The target is a PAS domain-containing protein from Acetobacteraceae.

Target sequence: MPNLSFAETGQKNSPIICDDAIVRVHRSGIIELWDDNAVQMFGFAAEEAIGKSLDLIIPEKLRERHWKGWSYVVEQGVTGFNSDRTLTVPALRRNGSQIVVVFNMDIIRNHSGNIDAIKVVFRDIRKQP

Starting minibinder sequence: SEEFPEEIRRIAEEMFERALREFPDESELFQEFKRVFNYFIRNGQPRAALNVLYQYREYIAAQ

Here is the predicted structure of the unmutated complex.
Amino acid sequence: MPNLSFAETGQKNSPIICDDAIVRVHRSGIIELWDDNAVQMFGFAAEEAIGKSLDLIIPEKLRERHWKGWSYVVEQGVTGFNSDRTLTVPALRRNGSQIVVVFNMDIIRNHSGNIDAIKVVFRDIRKQP
Amino acid sequence: SEEFPEEIRRIAEEMFERALREFPDESELFQEFKRVFNYFIRNGQPRAALNVLYQYREYIAAQ
Repeated sequence: MPNLSFAETGQKNSPIICDDAIVRVHRSGIIELWDDNAVQMFGFAAEEAIGKSLDLIIPEKLRERHWKGWSYVVEQGVTGFNSDRTLTVPALRRNGSQIVVVFNMDIIRNHSGNIDAIKVVFRDIRKQP
Repeated sequence: SEEFPEEIRRIAEEMFERALREFPDESELFQEFKRVFNYFIRNGQPRAALNVLYQYREYIAAQ
């Protein structure tokens, strides 16, 4: 049923979805969740990505800076300036090409309040508005 | 919120053109940044477009 109830569920994405890619990364930097939109965006199948380091999609020259910031986040319990800030950076696709991704991060905490993982939501900007 | 959207758009476009002259980059990566910038302009989000430009400058400076 198309859902009018609310503006109406602008979440209707049949035949295809909201195109944002959802990736969850354990605090260690290992990919835990890689949804179908992430497969479409980056070209790696879920079974190729899950269990791998996030290096999978980070251009080599950006990796040192990335992991330095990552360690700071997981050690300090904060996400740098502002967890609501949208970031725009280069990333790698499976075929070796670079794309520019726009994303937000949400901290996932365990029952003790410690950072367990980070949920990354990549906006699909390849489509025209 | 998008206060002063036409003025912000004009400023963003001017700053982007200046960045082209200062940091010429004809690579496919630059085209990707340009596409993201234009996406936000077309969506009526010129402040987000400005942020893309700042992040591009940070990337170039880190080279």

All structures and binding effects described here are computed predictions, not measurements.

## Mutant 1: R35Q

Q: Does R35Q make the binder stick better to the target?

A: No, predicted binding stays roughly where it was. Arg35, on the binder's second helix, sits near the target's like-charged Arg126. Glutamine replaces that pairing with a hydrogen bond, but brings no clear benefit. The starting design remains the parent.

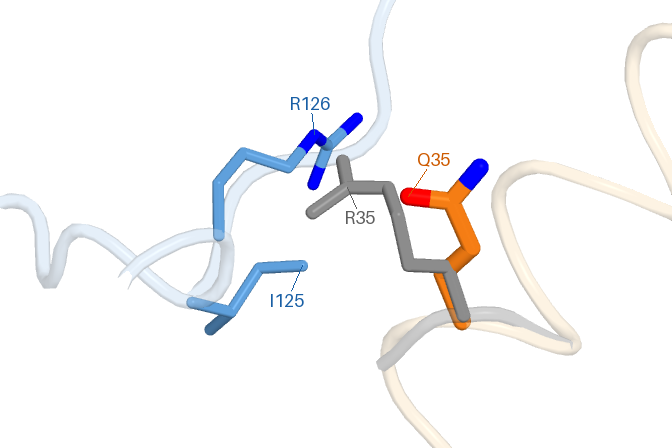
R35Q beside target Ile125 and Arg126, with the old side chain gray, the new one orange and target residues blue. These views use one predicted model apiece and draw its polar contacts as dashes; the text counts only contacts that most of the models share.

## Mutant 2: A12G

Q: Would A12G hurt how this binder sticks to the target?

A: No, it is actually predicted to help. Position 12 lies on the binder's first helix, where neither alanine nor glycine makes lasting contact with the target, so the contacts do not explain the gain. This mutant becomes the parent.

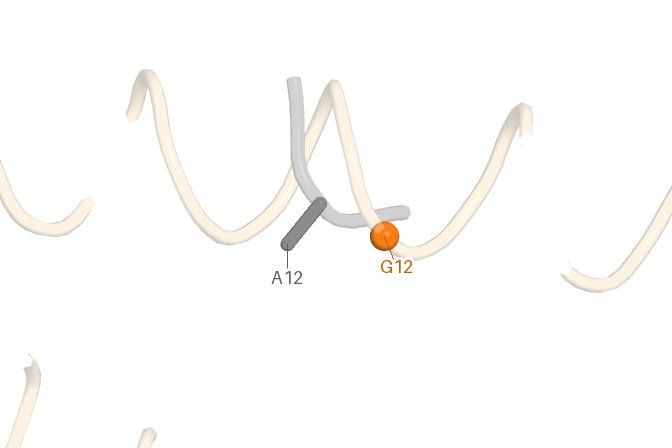
A12G, with the old binder laid onto the new pose and no target residue near enough to draw.

## Mutant 3: E32T+F40H

Q: Would you expect E32T+F40H to loosen the binder's hold?

A: Yes, the predicted hold loosens greatly. In the parent's second helix, Glu32 rests on target Val100 and Phe40 on target Val102, whereas the mutant cannot be placed reliably. A shorter side chain and a more polar ring may cover these valines poorly, though neither edit can be blamed alone. Both are dropped.

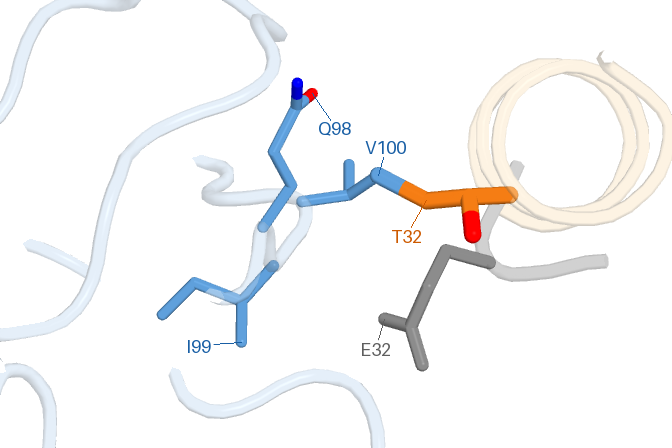
E32T beside target Gln98, Ile99 and Val100.

## Mutant 4: E32Q

Q: Would you keep the E32Q mutant or drop it?

A: Keep it; predicted binding improves. Binder Glu32 only leans on target Val100, while Gln32 packs against Ile99 and Val100 and hydrogen-bonds to the backbone of Gln98 and Val100. A neutral amide can both donate and accept hydrogen bonds, which probably suits this target strand. E32Q is carried forward.

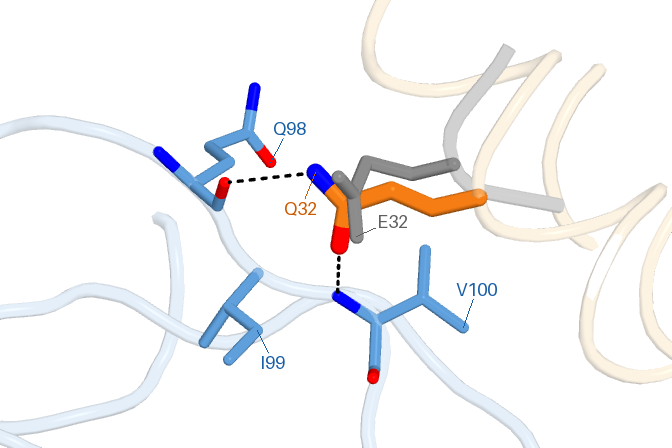
E32Q alongside target Gln98, Ile99 and Val100.

## Mutant 5: Y39S+Q55N

Q: Suppose Y39S+Q55N were present. Would this become a poorer binder?

A: No, it is predicted to be about as good as before. Binder Ser39 only grazes target Ile125, which Tyr39 packs against. On the third helix, Asn55 preserves Gln55's contacts with target Leu87 and Thr88, including the hydrogen bond to Thr88's backbone. The edits may be neutral or may cancel out, and the parent stays.

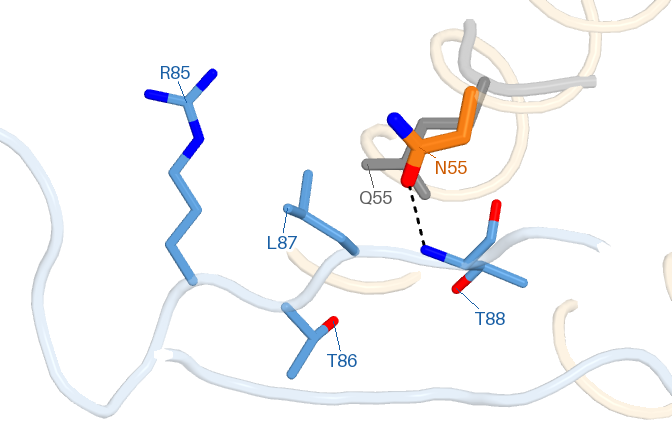
Q55N near target Thr86, Leu87 and Thr88.

## Mutant 6: R35D+E58I

Q: Could R35D+E58I weaken the interaction?

A: Unlikely; the pair is predicted to strengthen it. Binder Arg35 has no stable contact in the parent, whereas Asp35 meets the oppositely charged target Arg126, which also gains a hydrogen bond from binder Gln32. Binder Ile58 gives up glutamate's salt bridge to target Arg65 but still lies against it. Better charge matching at 35 may help, though the edits' contributions cannot be separated. Both enter the parent.

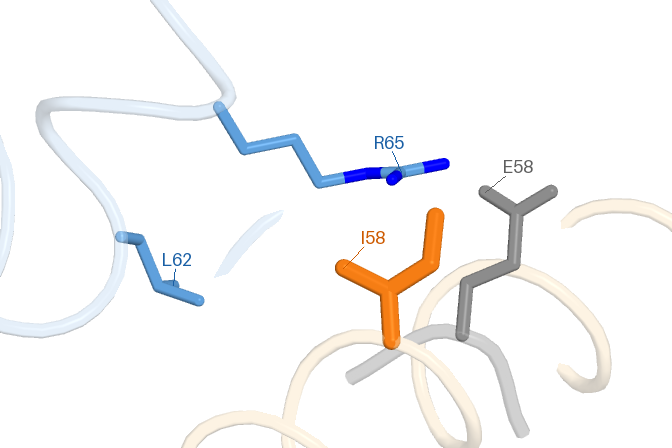
E58I beside target Leu62 and Arg65.

## Mutant 7: V36A

Q: Does V36A make the binder stick better?

A: No, modelled binding hardly moves. Binder Val36 sits against target Ile125, while the smaller alanine only brushes Ile125 and Thr88. Binder Gln32 loses hydrogen bonds to target Gln98 and Arg126, perhaps offset by a new one from binder Tyr59 to Gln98. The parent is unchanged.

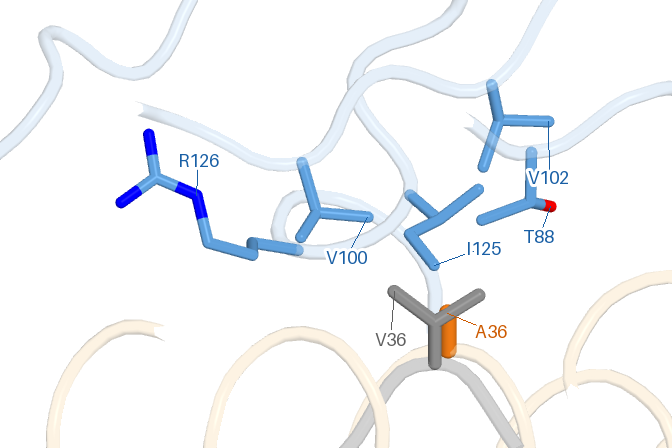
V36A among target Thr88, Val100, Val102 and Ile125.

## Mutant 8: L29I+Q32H+F33M

Q: Would L29I+Q32H+F33M hurt binding?

A: Yes, it is predicted to hurt badly. On the binder's second helix, Ile29 retains leucine's contacts. His32 still bonds to the backbone of target Val100 but loses the hydrogen bonds to Gln98 and Arg126. Binder Met33 touches only target Pro90, where Phe33 also covers Thr88 and Val100. Losing the amide, the broad ring or both may be responsible. No edit is kept.

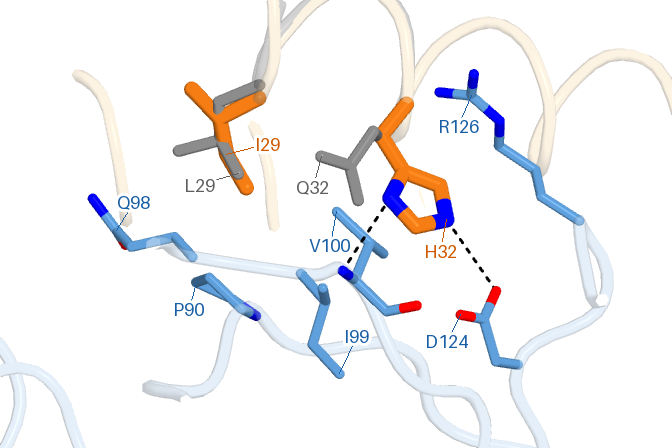
Q32H and L29I near target Pro90, Gln98, Val100 and Arg126.

## Mutant 9: V52I+A62G

Q: Would you expect V52I+A62G to loosen the hold?

A: Yes, the computed hold loosens. On the binder's third helix, Ile52 meets target Thr88 as valine does, while Gly62 loses most of alanine's contact with target Lys61. Binder Asn51 also loses its hydrogen bond to Thr88's backbone. Extra bulk at 52 or glycine's weak helix preference could contribute. The parent stays.

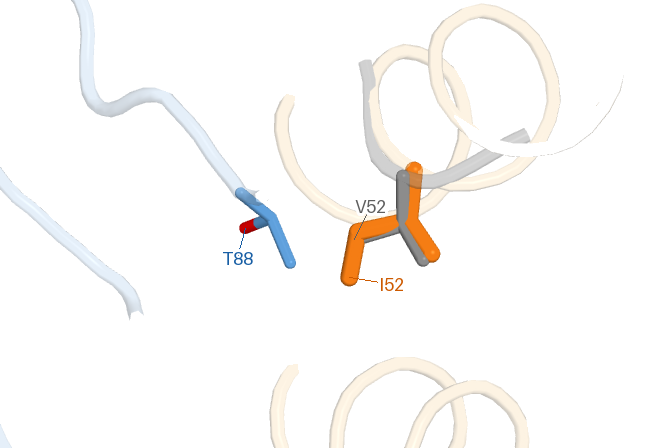
V52I next to target Thr88.

## Mutant 10: Q32E

Q: Would you keep Q32E or drop it?

A: Drop it; predicted binding suffers severely. Binder Glu32 forms a salt bridge with target Arg126 and retains a backbone hydrogen bond to Val100, but lacks glutamine's bond to Gln98. Packing by binder Leu29, Phe40 and Asn51 also thins. Glutamate and glutamine are nearly the same shape, so negative charge seems unwelcome against this strand, even with an arginine nearby.

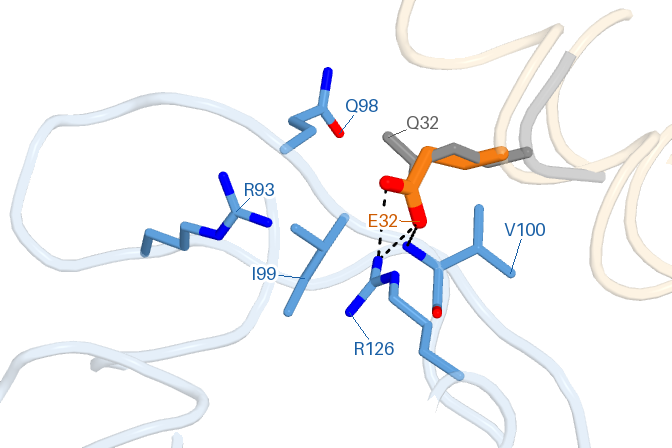
Q32E near target Gln98, Val100 and Arg126.

## Mutant 11: Y59F

Q: Suppose Y59F were present. Would the binder be poorer?

A: Yes, a poorer binder is predicted. Both rings at this third-helix position rest on target Pro90, so the direct contacts do not explain why the hydroxyl matters. Farther away, binder Asn51 loses its packing against target Leu87 and its hydrogen bond to Thr88. The parent keeps Tyr59.

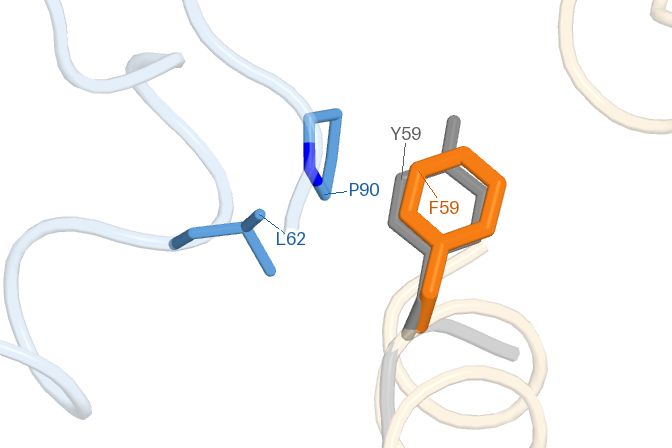
Y59F beside target Leu62 and Pro90, with the old binder laid onto the new pose.

## Mutant 12: V36T

Q: Could V36T weaken the interaction?

A: Unlikely; it is expected to stay similar. Binder Thr36 resembles valine in shape and maintains the contact with target Ile125. As in mutant 7, binder Gln32 loses its hydrogen bonds to target Gln98 and Arg126 at no evident cost, suggesting that they are dispensable. The parent is retained.

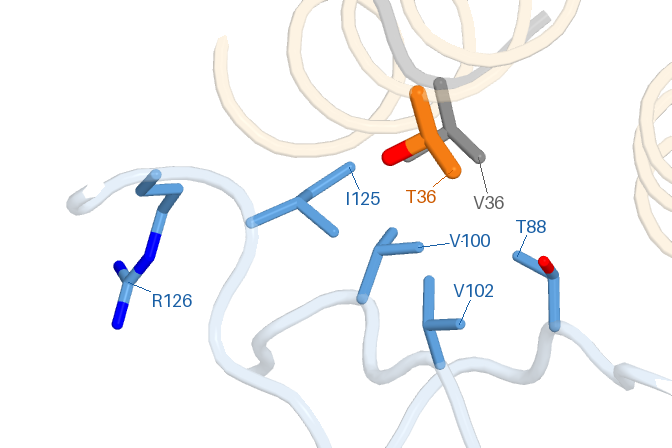
V36T among target Thr88, Val100, Val102 and Ile125.

## Mutant 13: I58E+Y59R

Q: Does I58E+Y59R make the binder stick better?

A: No, it makes predicted binding worse. Binder Glu58 restores the salt bridge to target Arg65 in place of isoleucine's packing. Binder Arg59 trades tyrosine's contact with target Pro90 for one with Val89 and brings positive charge near Arg65. Repulsion and the missing ring may outweigh the salt bridge, although neither edit is tested alone. Both are discarded.

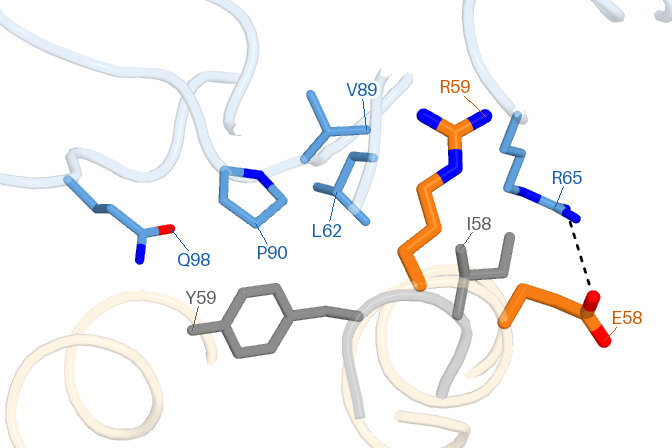
Y59R and I58E near target Arg65, Val89 and Pro90.

## Mutant 14: V36A+Q55N

Q: Would V36A+Q55N hurt how the binder sticks?

A: No, it is expected to help. Binder Ala36 again only skims target Thr88 and Ile125. In this parent, Gln55 simply rests on Thr88, while the shorter Asn55 also hydrogen-bonds to its backbone and contacts target Val89. V36A alone is neutral on the same parent, which points to Q55N. Its benefit may depend on context, since mutant 5 shows no gain. Both edits are carried forward.

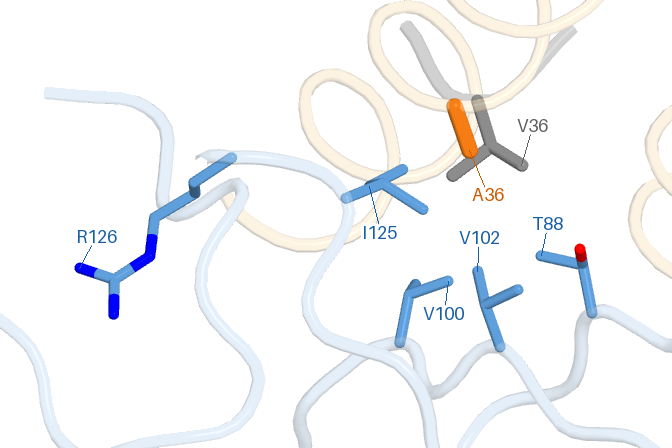
V36A with target Thr88, Val100, Val102 and Ile125.

## Mutant 15: Q32I

Q: Would you expect Q32I to loosen the hold?

A: Yes, the modelled hold loosens sharply. Binder Gln32 packs against target Val100 and hydrogen-bonds to its backbone, but with Ile32 no dependable bound arrangement emerges. A branched, nonpolar side chain probably lacks the reach and bonding ability this site favors. Gln32 stays.

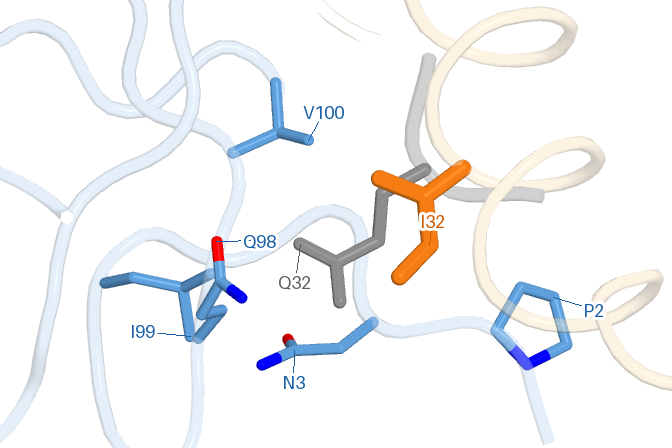
Q32I near target Gln98, Ile99 and Val100, with the mutant laid onto the parent's pose.

## Mutant 16: D35R+V52A

Q: Would you keep D35R+V52A or drop it?

A: Drop it; predicted binding suffers. Binder Asp35 has no persistent contact in this parent, while Arg35 reaches target Ile125 and hydrogen-bonds to the backbone of Gln128. Binder Ala52 still touches target Thr88. These contacts do not explain the loss, though positive charge near target Arg126 or less bulk at 52 might.

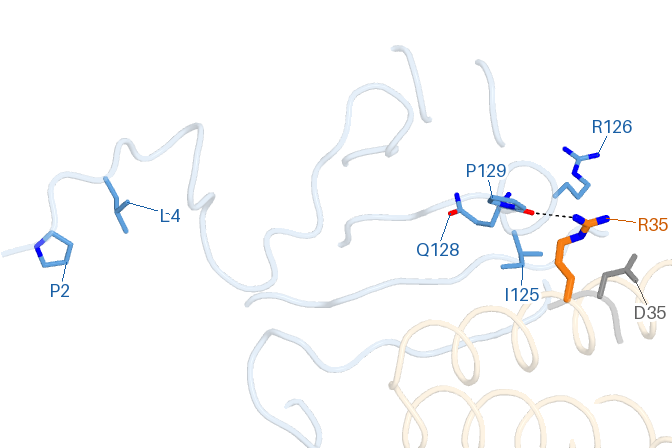
D35R near target Ile125, Arg126 and Gln128.

## Mutant 17: R47G+A48P+Y56L

Q: Suppose R47G+A48P+Y56L were present. Would the binder be poorer?

A: No, a better one is predicted. On the binder's third helix, Pro48 settles against target Thr86, which alanine hardly reaches. Binder positions 47 and 56 make no consistent target contact before or after, and Tyr59 gains a hydrogen bond to target Gln98. Proline's rigid ring may improve the fit, but no edit can be credited alone. All three are kept.

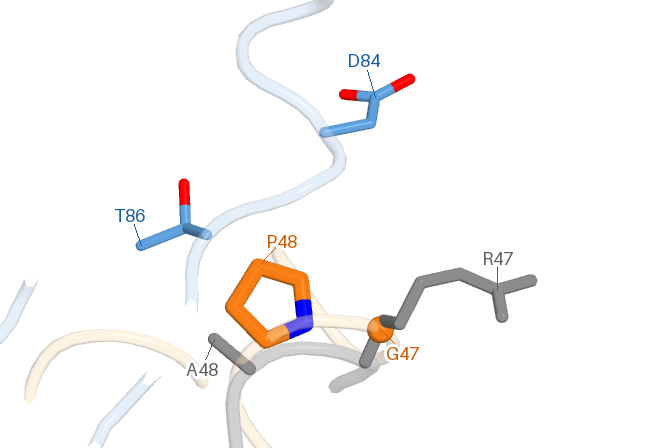
A48P and R47G near target Asp84 and Thr86.

## What this target wants

Mutant 17 is the best design overall, with far better predicted binding than the start and a confidently modelled interface. It carries A12G+E32Q+R35D+V36A+R47G+A48P+Q55N+Y56L+E58I.

Final sequence: SEEFPEEIRRIGEEMFERALREFPDESELFQQFKDAFNYFIRNGQPGPALNVLYNLRIYIAAQ

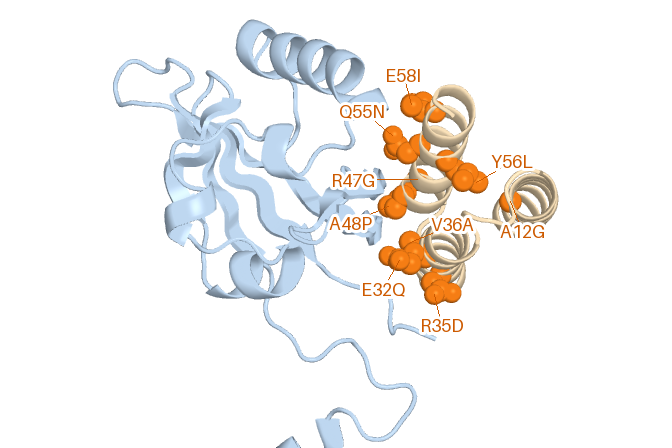
The final complex, with the target pale blue, the binder pale orange and side chains that differ from the start as orange spheres.

The predictions favor a binder that offers neutral amides to the target's strands. Binder Gln32, bonded to the backbone of target Val100, is the clearest case, while binder Asn51 and Asn55 bond to the backbone of target Thr88.

Around these, the favored design supplies nonpolar and aromatic packing. Binder Leu29 and Phe33 cover target Val100, Tyr39 meets target Ile125, Phe40 meets target Val102, and Val52 meets target Thr88. Tyrosine is preferred to phenylalanine at binder position 59, against target Pro90. Binder Asp35, Pro48 and Ile58 are supported only as parts of combined edits, and position 36 tolerates valine, alanine or threonine.

The predictions argue most strongly against glutamate or isoleucine at binder position 32. They also disfavor the combinations that replace binder Phe33, Phe40 or Val52, or that put arginine at 35 or 59, near the target's own arginines.